# Nanobody recognition of a Roseibium BLUF domain-containing protein

The target is a BLUF domain-containing protein from an unclassified Roseibium, possibly represented here by a single domain. Its binding site comprises a strand, neighbouring helices and loops, and the C-terminal tail.

Target sequence: MTSLVYASHANNIDERKISDILEKARANNAKLDVSGVLLFNSAYFLQCLEGSRESVNELYQKILNDDRHSAPLILDYRSISERDYSQWSMGYIGESVRFENEVLRFSNSRRFQPYQMAGDGARAFLKAVASSCA

Starting nanobody: QVQLQESGGGLVQAGGSLRLSCAASGNIYRINTMGWYRQAPGKERELVAGITSGGSTNYADSVKGRFTISRDNAKNTVYLQMNSLKPEDTAVYYCAVEATPKYYRFVILDYWGQGTQVTVSS

Residues are numbered sequentially along each chain, without an antibody numbering scheme. All structures are computed models, and all outcomes are predictions rather than measurements.

Initially, the binder's CDR3 loop runs along the target strand from Gly91 to Ile93, while its framework meets target Ala30 and Lys31. Each candidate is made from the parent, the best design so far.

1. Within the binder, p.Leu109Val is predicted to decrease affinity sharply. The parent's CDR3 leucine rests against target Trp88 and Gly91, whereas the variant cannot be placed reliably. Valine is shorter and branches nearer the backbone, so it may fit this surface poorly. Leucine stays.

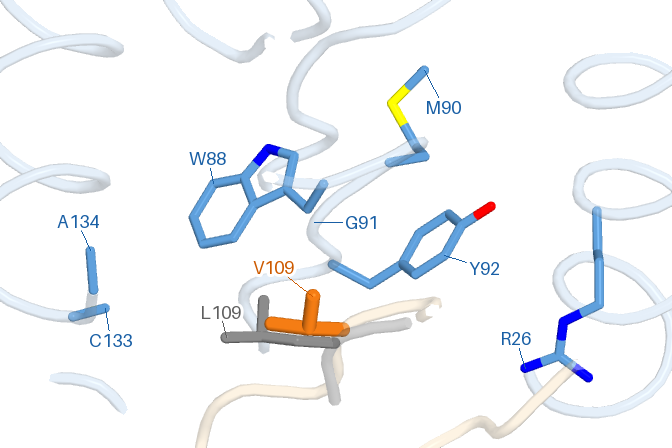
The p.Leu109Val site, with the old side chain gray, the new one orange, and target residues including Trp88 and Gly91 blue. Each close-up shows one of several predicted models, with close polar atoms joined by dashes; the discussion ignores those that don't recur across predictions.

2. The p.Phe106Gly variant is predicted to associate more readily than the parent. This CDR3 position gives up packing against target Gly94 and Ser96, keeps its backbone hydrogen bond with Gly94, and adds one to Ser96. Glycine's flexibility may let the main chain settle against the target loop. The edit is kept.

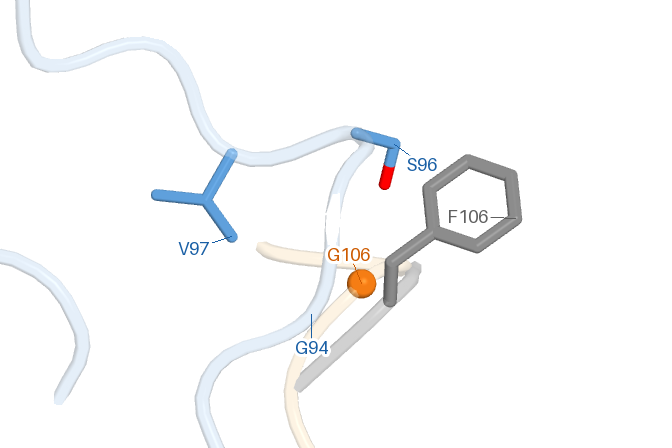
The p.Phe106Gly edit beside target Gly94, Ser96 and Val97.

3. Modelling p.Val107Phe suggests better binding. The parent's valine packs only against target Cys133, while phenylalanine also reaches Ile93 and Val97. Covering this hydrophobic patch apparently outweighs the loss of hydrogen bonds from binder Tyr104 to target Ser132 and binder Gly106 to target Ser96. This candidate becomes the parent.

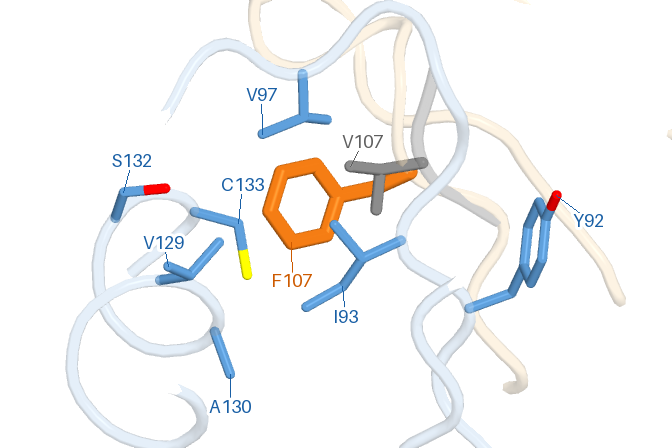
The p.Val107Phe edit among target Ile93, Val97 and Cys133.

4. Together, p.Ser53Arg and p.Tyr104Arg are expected to favor complex formation. Position 53, in CDR2, makes no lasting target contact before or after. At 104, tyrosine's packing against target Ser132 and Cys133 gives way to arginine's hydrogen bonds with the backbone of Ala130 and Ser132, plausibly because carbonyls near a helix end suit a positive donor. Binder Tyr103 gains a backbone hydrogen bond with target Ala134, and binder Phe107 shifts from target Cys133 to Ala130. Neither edit's share is isolated, and both carry forward.

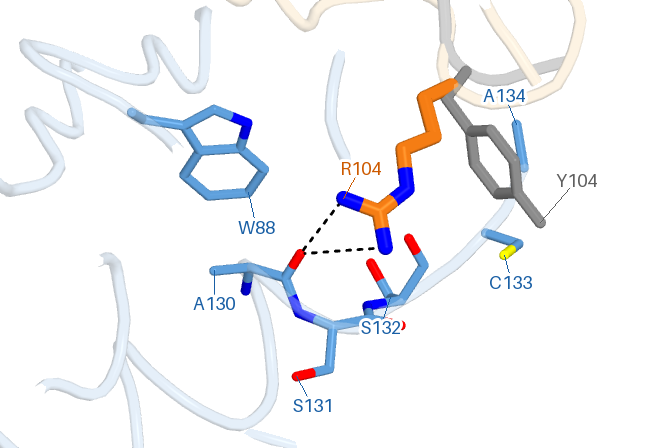
The p.Tyr104Arg edit near target Ala130, Ser132 and Cys133.

5. The combination of p.Arg104Tyr and p.Asp110Asn greatly decreases predicted affinity. No dependable complex emerges, and the parent stands. Besides the arginine's bonds, the edits put at risk those from binder Asp110 to target Ser89 and the backbone of Ser89 and Met90. Since earlier parents tolerate Tyr104, suspicion falls on the loss of aspartate's charge beside target Arg26.

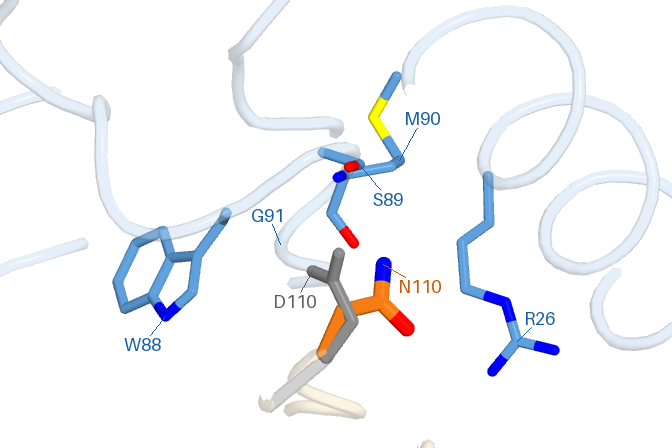
The p.Asp110Asn edit laid onto the parent's pose, near target Arg26, Ser89 and Met90.

6. The p.Arg105Ala variant is predicted to associate about as readily as the parent. Arginine only grazes target Val97 and Ala134, and alanine grazes Ser96 and Val97, suggesting that this CDR3 side chain contributes little. Elsewhere, binder Glu44 gains a salt bridge with target Lys31, while binder Ile108 loses contact with target Leu22. The edit is not adopted.

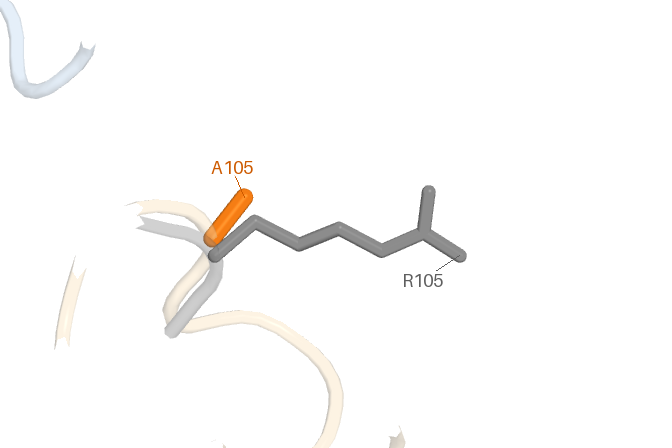
The p.Arg105Ala edit, with no target residue close enough to draw.

7. Modelling p.Arg105Tyr suggests essentially unchanged binding. Like alanine, tyrosine merely brushes target Ser96 and Val97, with the same gain and loss elsewhere. Even an aromatic ring seems to find little to grip here, and Arg105 remains.

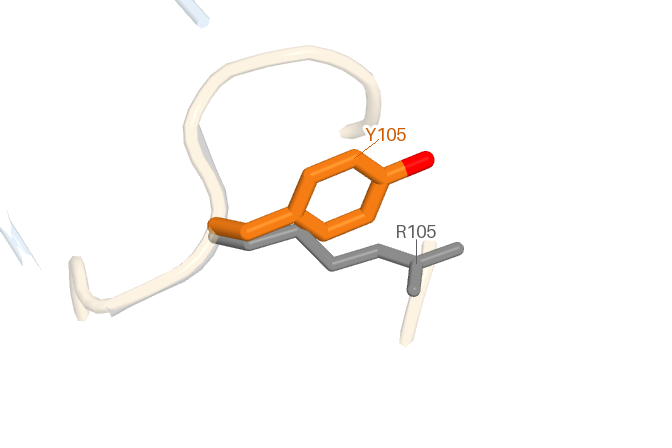
The p.Arg105Tyr edit, with no target residue within drawing range.

8. Pairing p.Leu109His with p.Asp110Glu is expected to disfavor complex formation strongly. The variant has no reliable placement. Histidine brings polarity to leucine's contact with target Trp88, while glutamate keeps the charge but may overshoot the hydrogen-bonding groups of target Ser89 and Met90. Either could be responsible, and neither is kept.

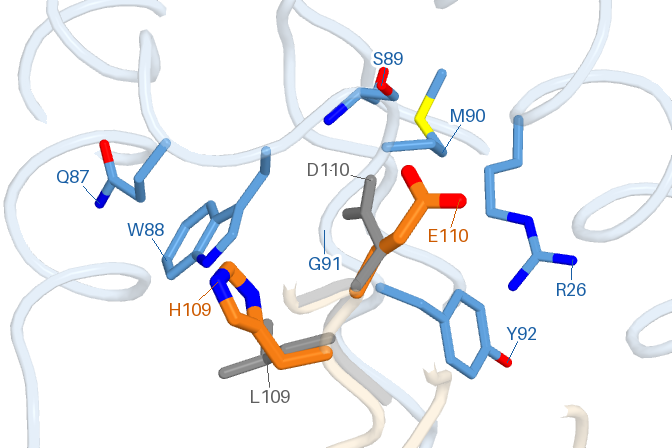
The p.Leu109His and p.Asp110Glu edits on the parent's pose, beside target Trp88, Ser89 and Met90.

9. On its own, p.Asp110Gly is predicted to decrease affinity severely, leaving the binding geometry uncertain. Glycine removes the side chain that lies against target Arg26 and Trp88 and bonds to Ser89 and Met90; it may also loosen CDR3. Aspartate appears to be an anchor and is retained.

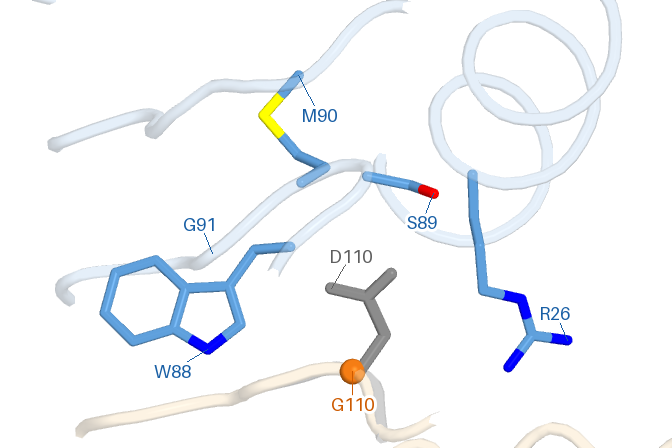
The p.Asp110Gly edit on the parent's pose, with target Arg26, Trp88 and Ser89.

10. The variant carrying p.Glu98Arg and p.Ile108Lys is predicted to associate far less readily than the parent. It finds no convincing position and is dropped. Binder Glu98 forms a salt bridge with target Arg26, which arginine would probably repel. Lysine puts a charge where binder Ile108 packs against target Leu22 and Tyr92. The two effects cannot be separated.

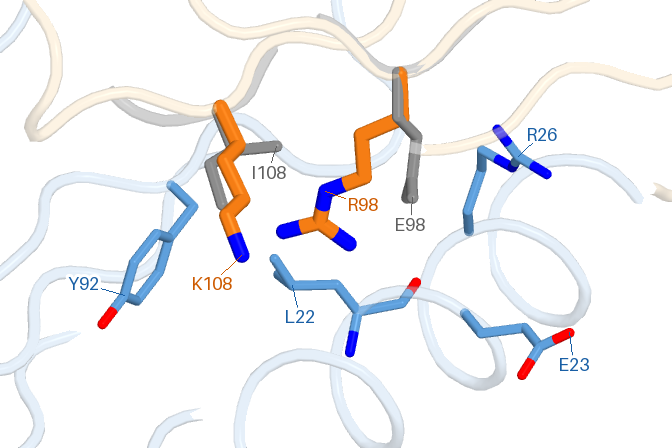
The p.Glu98Arg and p.Ile108Lys edits on the parent's pose, near target Leu22, Arg26 and Tyr92.

11. Modelling p.Leu109Ile with p.Asp110Trp suggests much poorer binding, with no trustworthy arrangement of the partners. Isoleucine shares valine's early branching and may sit awkwardly against target Trp88 and Gly91. Tryptophan replaces a compact hydrogen-bond acceptor with a bulky ring beside target Ser89. Either may contribute, and the parent is retained.

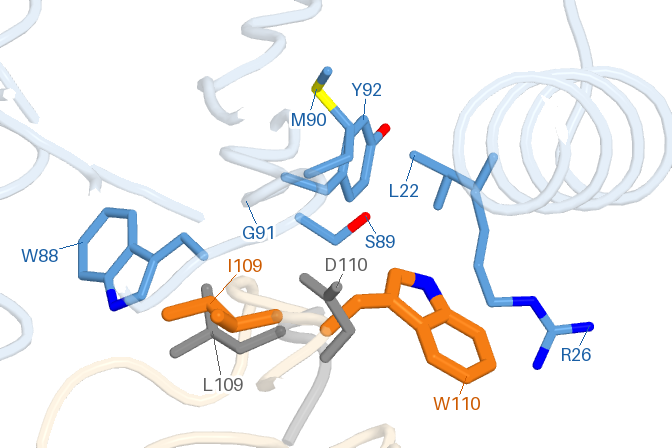
The p.Leu109Ile and p.Asp110Trp edits beside target Arg26, Trp88, Ser89 and Gly91.

12. Together, p.Glu98Gly and p.Arg104Tyr are expected to disfavor complex formation heavily. The model settles on no clear complex, and both are discarded. The edits remove the side chains that bridge to target Arg26 and bond to target Ala130 and Ser132. Given tyrosine's presence in earlier parents, the missing salt bridge is the likelier cause, though this is unproven.

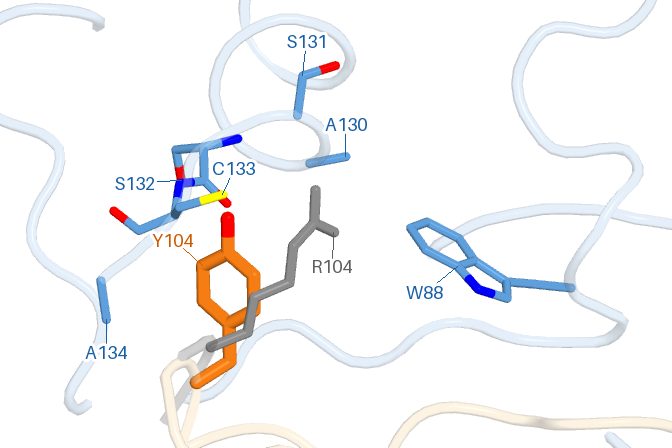
The p.Arg104Tyr edit on the parent's pose, near target Ala130, Ser132 and Cys133.

13. The p.Phe107Val reversion decreases the binder's predicted affinity. Packing against target Ile93, Val97 and Ala130 gives way to contact with Cys133. Hydrogen bonds from binder Tyr103 to target Ala134 and binder Arg104 to target Ala130 disappear. Binder Arg104 now touches target Cys133, and the binder's Arg105 backbone bonds to target Ser96, apparently without compensating. Phenylalanine stays.

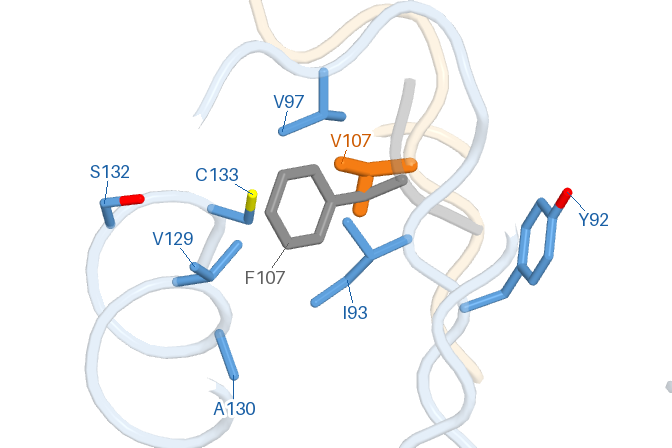
The p.Phe107Val edit among target Ile93, Val97, Ala130 and Cys133.

14. The variant with p.Asn58Lys and p.Ala96Glu is predicted to associate much less readily than the parent. It cannot be positioned with confidence and is set aside. In the parent, CDR2 Asn58 only skims target Glu23, and CDR3 Ala96 skims target Arg26. These faint contacts do not explain the result, although glutamate might disturb the base of CDR3.

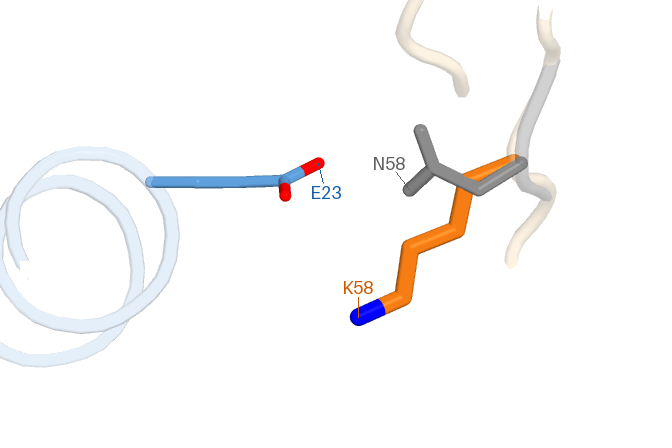
The p.Asn58Lys edit on the parent's pose, near target Glu23.

15. Modelling p.Phe107Trp with p.Leu109Trp suggests far poorer binding, and no well-defined complex results. The larger rings may crowd target Ile93 and Val97, where phenylalanine sits, or Trp88 and Gly91, where leucine sits. Their effects are not isolated, and neither edit is kept.

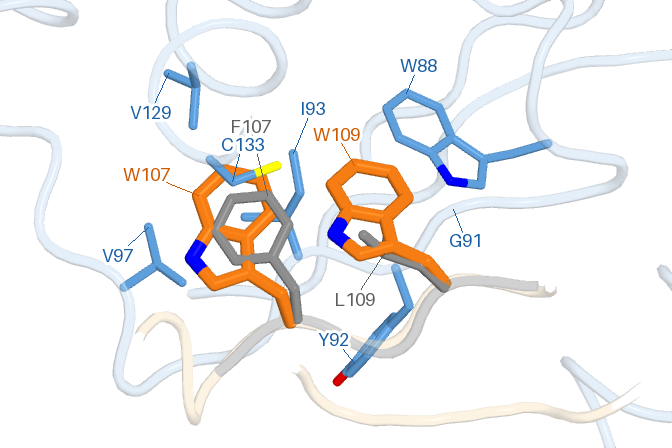
The p.Phe107Trp and p.Leu109Trp edits beside target Trp88, Gly91, Ile93 and Val97.

The best design overall is candidate 4, carrying p.Ser53Arg, p.Tyr104Arg, p.Phe106Gly and p.Val107Phe. Its predicted binding is far better than the starting nanobody's, and its interface is modelled with moderate confidence.

Final nanobody: QVQLQESGGGLVQAGGSLRLSCAASGNIYRINTMGWYRQAPGKERELVAGITRGGSTNYADSVKGRFTISRDNAKNTVYLQMNSLKPEDTAVYYCAVEATPKYRRGFILDYWGQGTQVTVSS

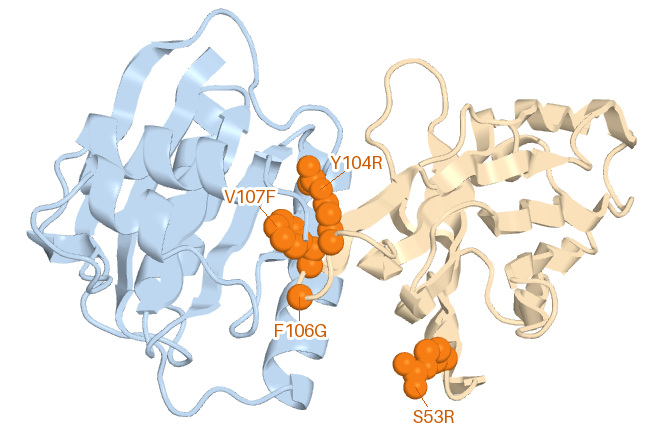
The final complex, with the target pale blue, the binder pale orange, and side chains that differ from the start as orange spheres.

The predictions favor a CDR3 whose backbone pairs with target Tyr92, Gly94 and Ala134, supported by framework Tyr37, Glu44, Arg45 and Trp112 on the helix around target Ala30. Single edits support flexible glycine at binder position 106, phenylalanine at 107 for the hydrophobic patch, leucine at 109 against target Trp88, and a short, acidic aspartate at 110 for target Ser89 and Met90.

Paired edits give less direct support to binder Glu98 opposite target Arg26, hydrophobic Ile108, and hydrogen-bonding Arg104, which arrives with Arg53. Binder position 105 tolerates both small and aromatic replacements. The predictions argue against shrinking 107 to valine, reshaping 109 or replacing Asp110, and more tentatively against removing the acid at 98 or introducing charge at 96 or 108.